User: My target is a tautomerase family protein from Acetobacteraceae: MPFAHIILSGSKIDERVKTSIRESVERFLIDILGNSPQFLSVLIQEVPCGDWHIGGHVPGFSAYAHVRVTEGRTTEEARAKFIAALYEAFVILAGGTLSEATYIVVEEMPANSWGFGGITQKIRKQMK

My starting binder is an antibody Fv, numbered sequentially along each chain: VH: QVQLVQSGAEVKKPGASVKVSCRASGYGITYFIFSWVRQAPGQGLEWMGWIILVLNFEDYSQKLQGRVTMTTDTSTNTVYMELRTLQSDDTAVYYCARDPFNELLLTKELPPQVWGQGTTVTVSS VL: DVVMTQSPLSLPVTLGQPASISCRSSQSLQRSTGLYMLNWFQQGPGQSPRRLIYKASNRASGVPDRFSGSGSGTDFTLKISRVEAEDVGVYYCMQTLRTPYTFGGGTKVEIK

Co-folded model of the target and the binder:
Amino acid sequence: MPFAHIILSGSKIDERVKTSIRESVERFLIDILGNSPQFLSVLIQEVPCGDWHIGGHVPGFSAYAHVRVTEGRTTEEARAKFIAALYEAFVILAGGTLSEATYIVVEEMPANSWGFGGITQKIRKQMK
Amino acid sequence: QVQLVQSGAEVKKPGASVKVSCRASGYGITYFIFSWVRQAPGQGLEWMGWIILVLNFEDYSQKLQGRVTMTTDTSTNTVYMELRTLQSDDTAVYYCARDPFNELLLTKELPPQVWGQGTTVTVSS
Amino acid sequence: DVVMTQSPLSLPVTLGQPASISCRSSQSLQRSTGLYMLNWFQQGPGQSPRRLIYKASNRASGVPDRFSGSGSGTDFTLKISRVEAEDVGVYYCMQTLRTPYTFGGGTKVEIK
């Protein structure tokens, strides 16, 4: 079960933009990384525009994504496709104000070191 | 070969609305960008806006904001553009165009950009 | 809005002759190092536009190799190495860096 943390900064981030990002991340988690839809967790967090600098300047729109998945459940190719797709979504939604220095991380977590509902992913797989 | 087939020519009076359809043959529309472009008689091309189903996102040129709405119907692979409160300077040929959302998601041959045949909308009293 | 200026407005050519069309933007079209969001389209008489060039220099699928694009920053060029009868029509540049996307005013290419 993936967990996605999206951090955004920009003067024109509204509910429409946040909804588009959340829905895009959910769709890419399903279509590209092969997750089922039931327990997708996506957190959108805004930070103040002045707190985010790239190359000494504040971009009109900044984004960061940190997606955690269980190790061995995704391929290198799928992770590359996910990064490219989500970056393109950020580029479009930023209206041309996104810095190229925009990071999207897909972190593979050891199955014994994370979990949901108080149970590690390793134990949850064994319960099946 | 993928085709975009648009609805037929329309004659409208000032103040009316027009809704132009753009039907894509072949695969679904989710992972494509659909743009609408118009061309007044004897003039150049003007971008009106786009709708991107995978992002659940549409955006319009500021000039048309408030008068234009773009929607989709995935069951028929059709994209719509509705322009309201028509004026005589809205007389134009209206085109839909399709692009892939992202090149890396298309692991087969990259489809070319595809344009509809155009829909002539005439606004006259 | 990014203003796109094309020259010339009209370009009469002889079959087999090279042709060159300029496009200038009011601001840089650079998305990243070496990546410029400039497209070229051709619209034949009575036809829909078709894309010839994307990202300043990449030929679209099915476009003959006599078409080439070059340029960077704010200045871009479309070249046709040997004009053929089917190349008549109006050519447009278009920026896709910032919404609203904008076209140049067009360059009419005609034989003779």

Where does it sit?

Model: Mostly on target helices. Heavy CDR-H2 and CDR-H3 cover a hydrophobic patch of target Phe28, Ala85, Ala89, Ile92 and Leu93, bordered by charged Arg16, Asp31 and Glu88. Heavy CDR-H1 and light CDR-L1 touch the edges.

Every structure and binding outcome here is computed, and nothing is measured. Each step is compared with the parent, the best design so far. Binder residues are marked heavy or light; the others are the target's.

User: Is light p.Arg31Tyr an upgrade?

Model: No, a predicted downgrade. In CDR-L1, light Arg31 forms a salt bridge with Glu88 and rests against Val91. Tyrosine keeps Val91 and adds Tyr87, while heavy Asn102 gains a hydrogen bond to the Ala84 backbone. Apparently neither gain replaces the charge pair.

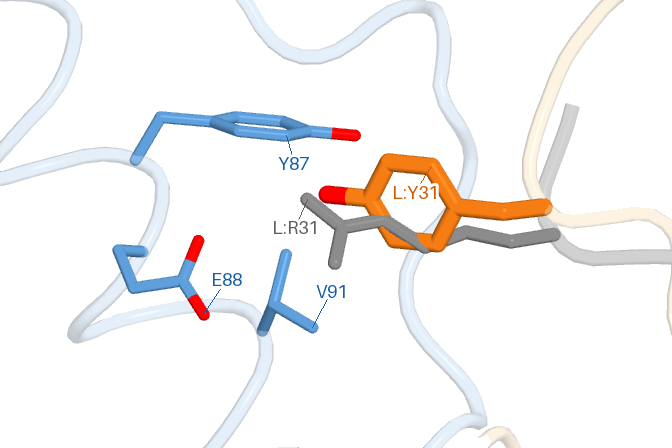
Light p.Arg31Tyr beside Tyr87, Glu88 and Val91, with the old side chain gray, the new one orange and target residues blue. Here and below, any dashes link polar atoms that lie close in one sampled model; the description keeps to bonds found in a majority of the models.

User: Give me a call on heavy p.Tyr31Gly + heavy p.Phe57Ile: keep, cut, or indifferent?

Model: Cut; predicted binding worsens sharply. In the parent, heavy Tyr31 of CDR-H1 lies against Phe28 and hydrogen-bonds to Asp31, while heavy Phe57 of CDR-H2 touches Arg16, Ile92 and Leu93. The variant has no reliable placement. Losing two aromatic rings may remove too much contact, but their shares can't be separated.

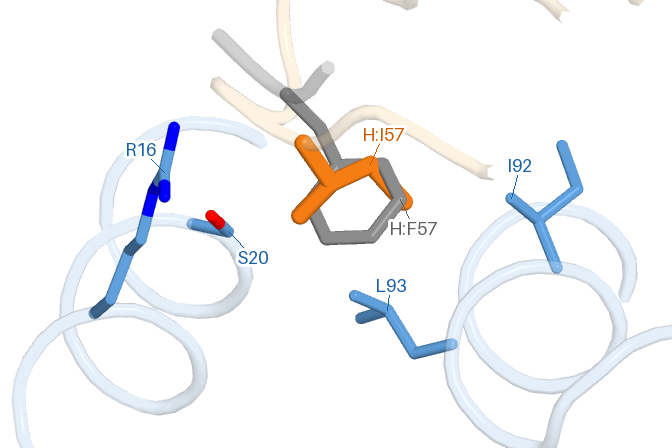
Heavy p.Phe57Ile with Arg16, Ser20, Ile92 and Leu93.

User: Is the heavy p.Leu55Pro + light p.Leu97Tyr variant going to bind the target worse?

Model: Yes, far worse in the prediction, with no trustworthy docking. Heavy Leu55 in CDR-H2 nestles against Ala89 and Ile92 and makes a backbone hydrogen bond to Ser20. Light Leu97 in CDR-L3 only grazes Gly95 and Gly96. Proline restricts the backbone and lacks an amide hydrogen, making it the likelier culprit, though the swaps come together.

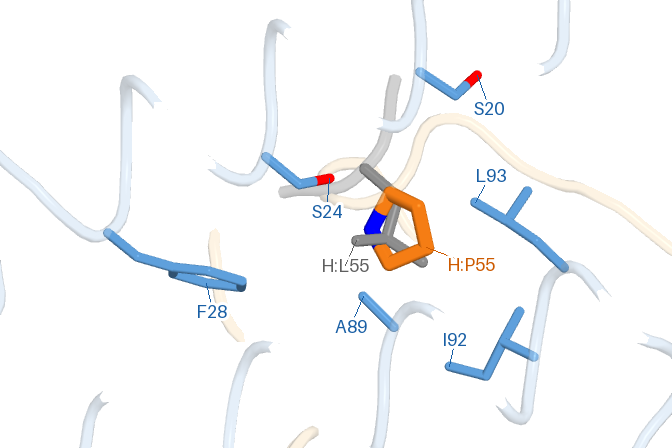
Heavy p.Leu55Pro among Ser20, Phe28, Ala89 and Ile92.

User: True or false: heavy p.Ile52Val + heavy p.Leu55Tyr would boost affinity.

Model: False; predicted affinity drops steeply. Both CDR-H2 residues touch Ile92 in the parent, and the variant finds no dependable position. Valine trims one carbon, whereas tyrosine brings a large ring that may not fit beside Ala89.

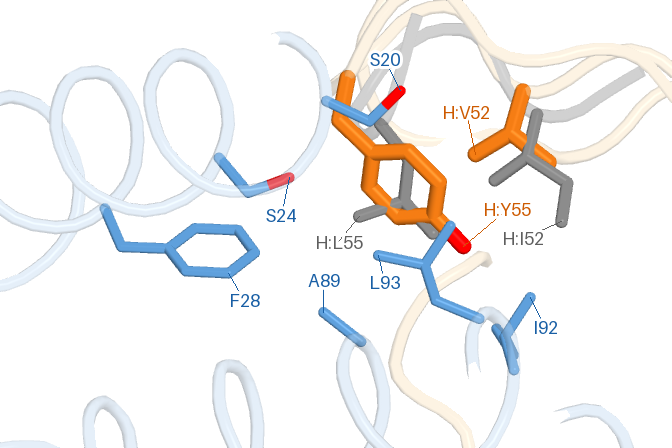
Heavy p.Ile52Val + heavy p.Leu55Tyr near Ser20, Ala89 and Ile92.

User: Is heavy p.Leu55Gln + light p.Ser32His an upgrade?

Model: No, a large predicted downgrade. Heavy Gln55 retains leucine's contacts and even hydrogen-bonds to the Ala89 backbone. Light His32 in CDR-L1 touches Glu100, as serine does. However, heavy Phe57 loses Ile92 and heavy Leu104 loses Ala84. A polar amide may suit this greasy patch poorly, although the histidine could contribute.

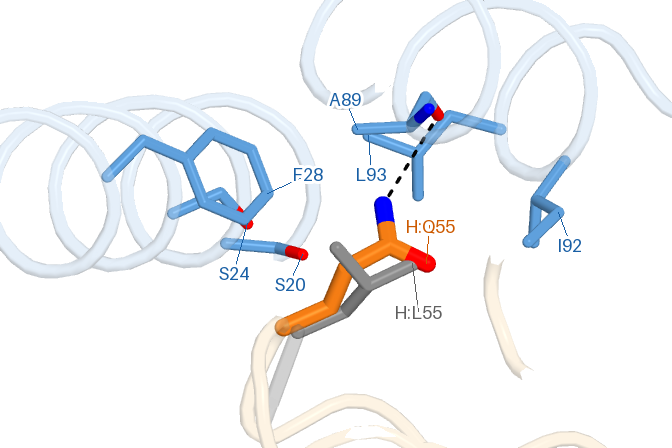
Heavy p.Leu55Gln with Ser20, Ala89, Ile92 and Leu93.

User: Keep, cut, or indifferent on heavy p.Leu104Ile?

Model: Indifferent; predicted binding is flat. This CDR-H3 leucine leans on Ala84. Isoleucine does too and also reaches Lys81, but that extra touch seems worth little. The parent stays.

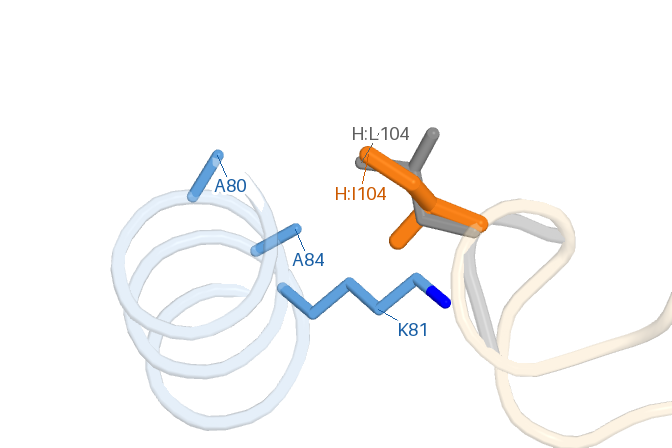
Heavy p.Leu104Ile beside Ala80, Lys81 and Ala84.

User: Will heavy p.Leu55His + heavy p.Glu58Arg bind worse?

Model: Yes, much worse by prediction, and the bound arrangement is uncertain. Histidine puts a polar ring where leucine meets Ala89 and Ile92. Heavy Glu58, also in CDR-H2, has a backbone hydrogen bond to Arg16, so arginine there could bring like charges together. Either swap might be responsible.

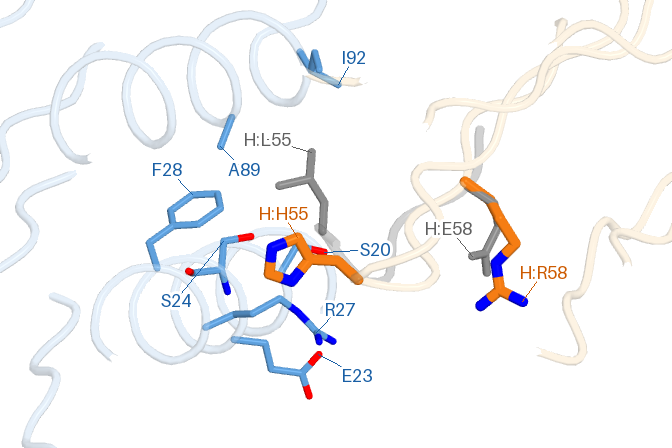
Heavy p.Leu55His + heavy p.Glu58Arg laid onto the parent's pose, near Ser20, Glu23, Ala89 and Ile92.

User: True or false: heavy p.Leu104Tyr would raise affinity.

Model: False; expected affinity stays level, so the parent stands. Tyrosine rests on Ala84 just as leucine does. The position seems to have room for a ring without rewarding the bulk.

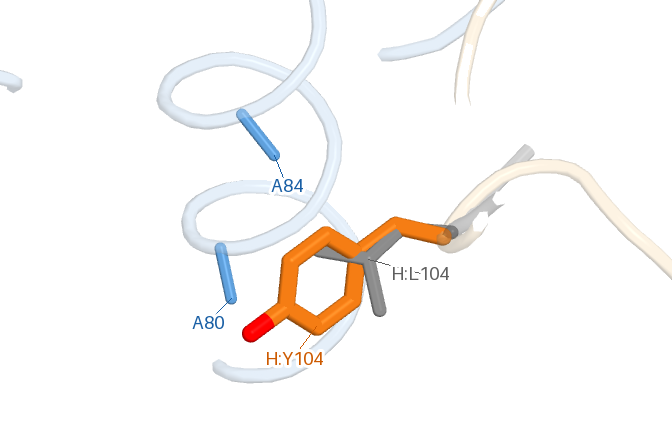
Heavy p.Leu104Tyr next to Ala80 and Ala84.

User: Is heavy p.Phe101Asp an upgrade?

Model: No, a severe downgrade in the prediction. Heavy Phe101 in CDR-H3 spans Phe28, Ala85, Glu88, Ala89 and Ile92. Aspartate keeps only Glu88, placing negative charge beside negative charge. Heavy Phe57, Leu104 and Leu105 each lose contact too, despite new touches by heavy Glu103 and Leu106. The ring probably anchors the loop in the hydrophobic patch.

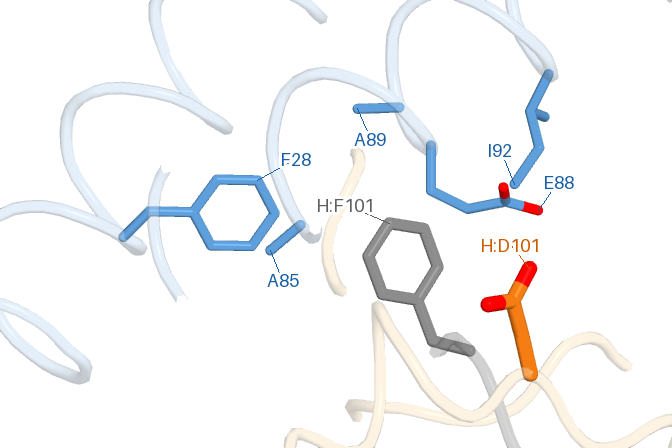
Heavy p.Phe101Asp amid Phe28, Ala85, Glu88, Ala89 and Ile92.

User: What's the call on light p.Arg31Glu?

Model: Cut; modelled binding worsens. The Glu88 salt bridge and Val91 contact disappear, and glutamate holds no stable contact with the target. With the tyrosine result, this suggests the position needs a positive partner for Glu88.

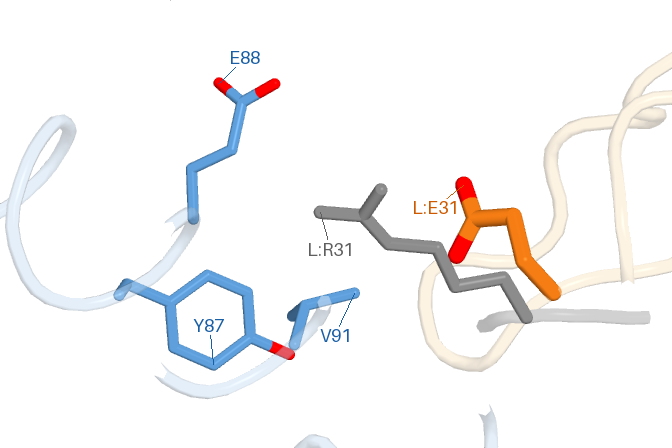
Light p.Arg31Glu near Tyr87, Glu88 and Val91.

User: Is the heavy p.Phe57Met variant going to bind worse?

Model: No, it is predicted to bind better, and it becomes the parent. Methionine keeps Arg16 and Leu93 and trades Ile92 for Ser20. Heavy Asn56 exchanges its hydrogen bond to Glu23 for a backbone one to Arg16, and heavy Glu58 now forms a salt bridge with Arg16. Light Thr33 gains a backbone hydrogen bond to Glu100. A flexible hydrophobic chain may let CDR-H2 settle better around Arg16 than a rigid ring does.

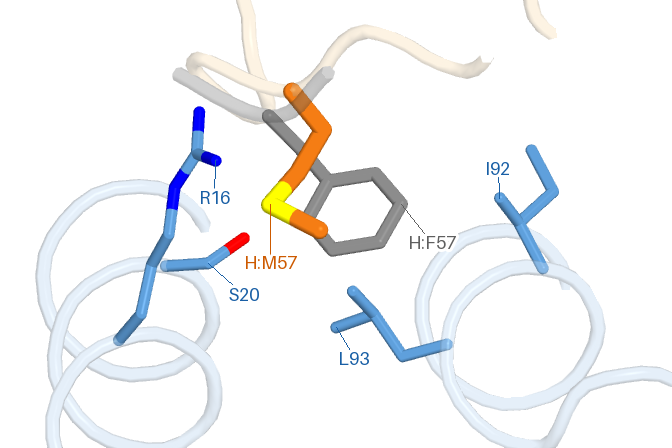
Heavy p.Phe57Met with Arg16, Ser20, Ile92 and Leu93.

User: True or false: light p.Leu97Val would boost affinity.

Model: False; computed affinity holds level. Both side chains merely brush Gly96, so there is probably little to gain or lose by trimming. The parent keeps leucine.

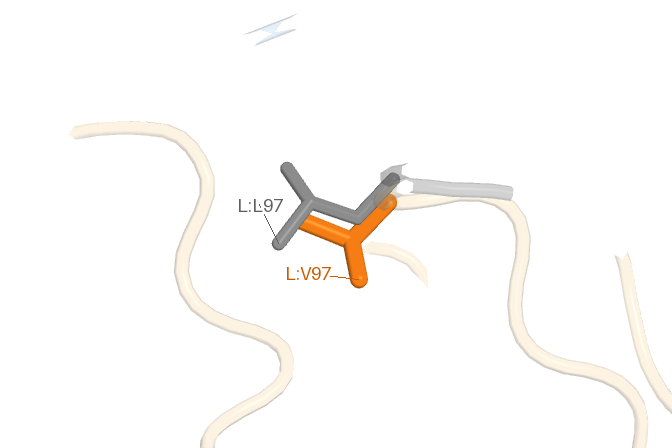
Light p.Leu97Val, with no target residue close enough to draw.

User: Is heavy p.Leu55Val an upgrade?

Model: No, a major predicted downgrade. Valine still touches Ala89 but loses Ile92 and the backbone hydrogen bond to Ser20, and heavy Met57 slips off Arg16. This swap stands alone, so it shows that hydrophobicity isn't enough. Leucine's reach and shape seem to seat the loop.

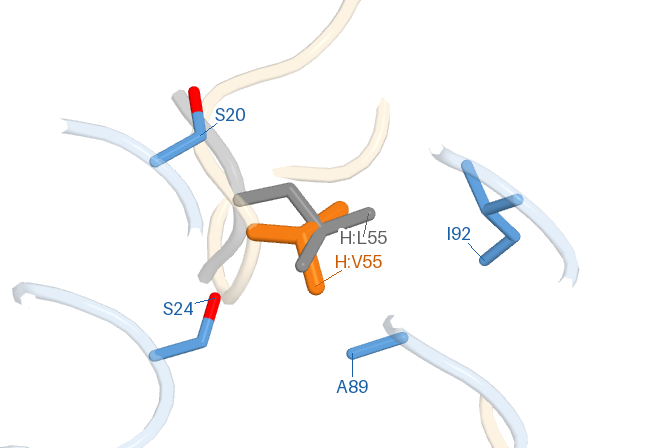
Heavy p.Leu55Val among Ser20, Ser24, Ala89 and Ile92.

User: Keep, cut, or indifferent on heavy p.Asn102Asp + light p.Arg31Tyr?

Model: Cut; predicted binding falls heavily, leaving no credible pose. In this parent, heavy Asn102 of CDR-H3 touches Ala84 and hydrogen-bonds to Glu88, the salt-bridge partner of light Arg31. The pair removes a positive charge and adds a negative one near that glutamate. The tyrosine alone costs less on the starting design, so aspartate plausibly adds to the damage.

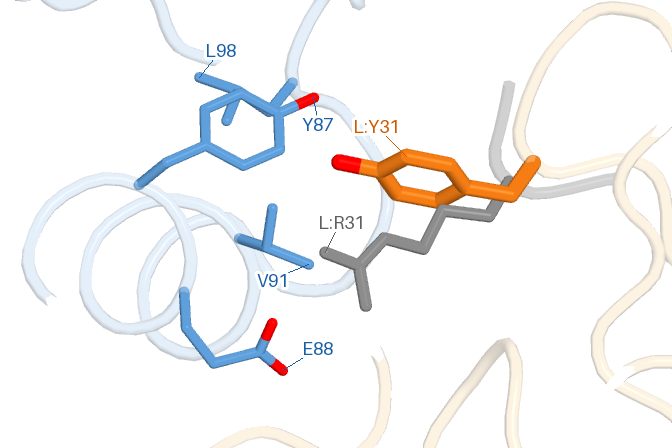
Light p.Arg31Tyr laid onto the parent's pose, beside Tyr87, Glu88 and Val91.

User: Will heavy p.Ile52Val + heavy p.Leu104Arg bind worse?

Model: No, better by prediction, and both swaps join heavy Met57 in the new parent. Heavy Val52 maintains the Ile92 contact. Heavy Arg104 stays on Ala84 and extends to a salt bridge with Glu77, which leucine, isoleucine and tyrosine cannot form. That is a plausible source of the gain, but neither swap is tested alone. Valine's acceptability here also points to heavy Tyr55 as the problem in their earlier pairing.

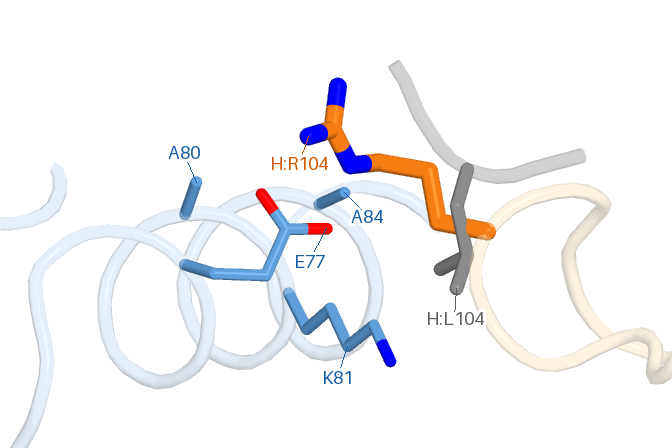
Heavy p.Leu104Arg with Glu77, Ala80, Lys81 and Ala84.

User: True or false: heavy p.Leu55Ala + heavy p.Leu105Val would boost affinity.

Model: False; modelled affinity plunges, and the complex can't be placed with confidence. Heavy Leu55 normally reaches Ala89 and Ile92, and heavy Leu105 in CDR-H3 covers Ile32 and Ala85. Shortening both probably leaves gaps. Alanine fits the pattern at heavy position 55, but the valine's effect remains unknown.

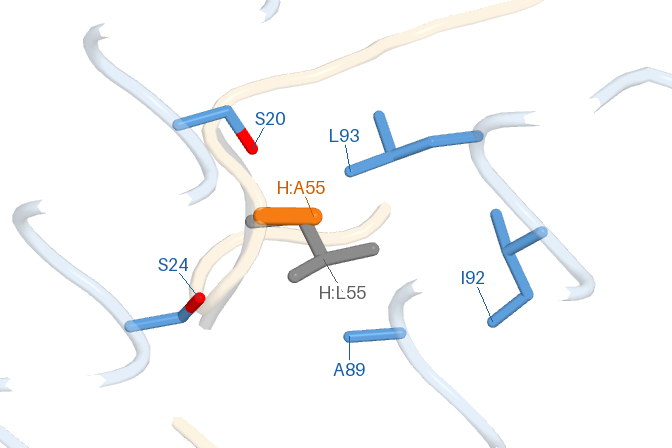
Heavy p.Leu55Ala laid onto the parent's pose, near Ser20, Ala89 and Ile92.

User: Is heavy p.Asn102Arg an upgrade?

Model: No, a predicted downgrade. Here heavy Asn102 hydrogen-bonds to both Glu88 and the Ala84 backbone. Arginine touches both residues but loses those bonds and forms no salt bridge. Heavy Val54 also loses Arg27, and heavy Arg104 loses Ala84. A compact neutral amide apparently fits better than a long charged chain, even beside a glutamate.

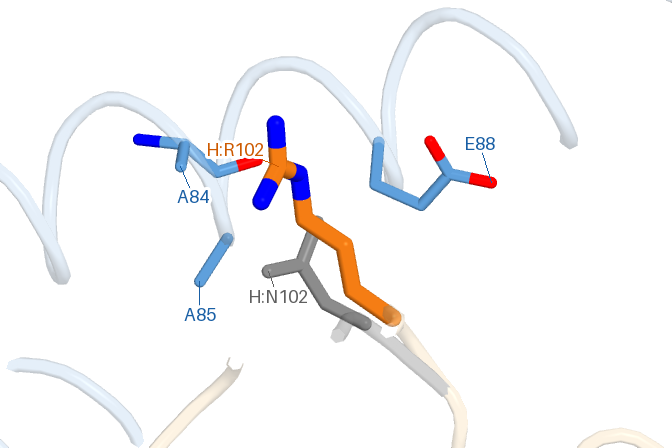
Heavy p.Asn102Arg beside Ala84, Ala85 and Glu88.

User: Which design comes out best?

Model: The one carrying heavy p.Ile52Val + heavy p.Phe57Met + heavy p.Leu104Arg. It is predicted to bind far better than the start, with a confidently modelled interface.

Its sequence is: VH: QVQLVQSGAEVKKPGASVKVSCRASGYGITYFIFSWVRQAPGQGLEWMGWIVLVLNMEDYSQKLQGRVTMTTDTSTNTVYMELRTLQSDDTAVYYCARDPFNERLLTKELPPQVWGQGTTVTVSS VL: DVVMTQSPLSLPVTLGQPASISCRSSQSLQRSTGLYMLNWFQQGPGQSPRRLIYKASNRASGVPDRFSGSGSGTDFTLKISRVEAEDVGVYYCMQTLRTPYTFGGGTKVEIK

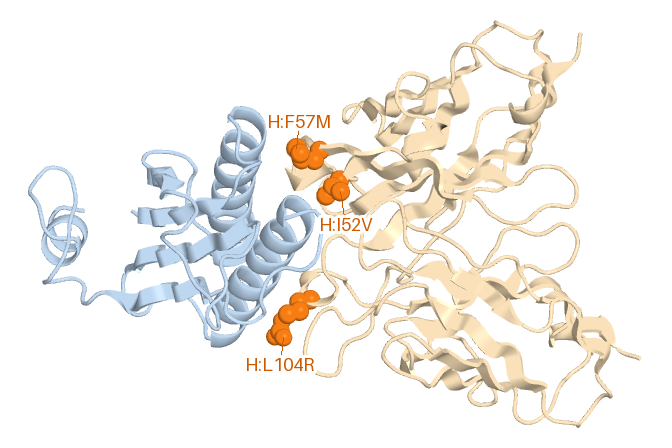
The whole final complex, with the target pale blue, the binder pale orange and side chains that differ from the start as orange spheres.

User: What does this target want from a binder?

Model: The predictions favor a closely fitted hydrophobic center: leucine at heavy 55 against Ala89 and Ile92, and phenylalanine at heavy 101 across Phe28 and Ala85. Flexible methionine is preferred to phenylalanine at heavy 57. Heavy Tyr31, Trp50, Val52, Val54 and Leu105 complete the packing, though none is tested alone.

Around that center, they favor matched charges: light Arg31 with Glu88, heavy Glu58 with Arg16, and probably heavy Arg104 with Glu77. Heavy 102 suits a small neutral hydrogen-bonder such as asparagine.

They argue against replacing heavy Leu55, since every variant that does so fares far worse. They also disfavor acids near Glu88, removing the positive charge at light 31, and arginine at heavy 102. Exchanging one hydrophobic side chain for another at heavy 104, or trimming light 97, makes little predicted difference.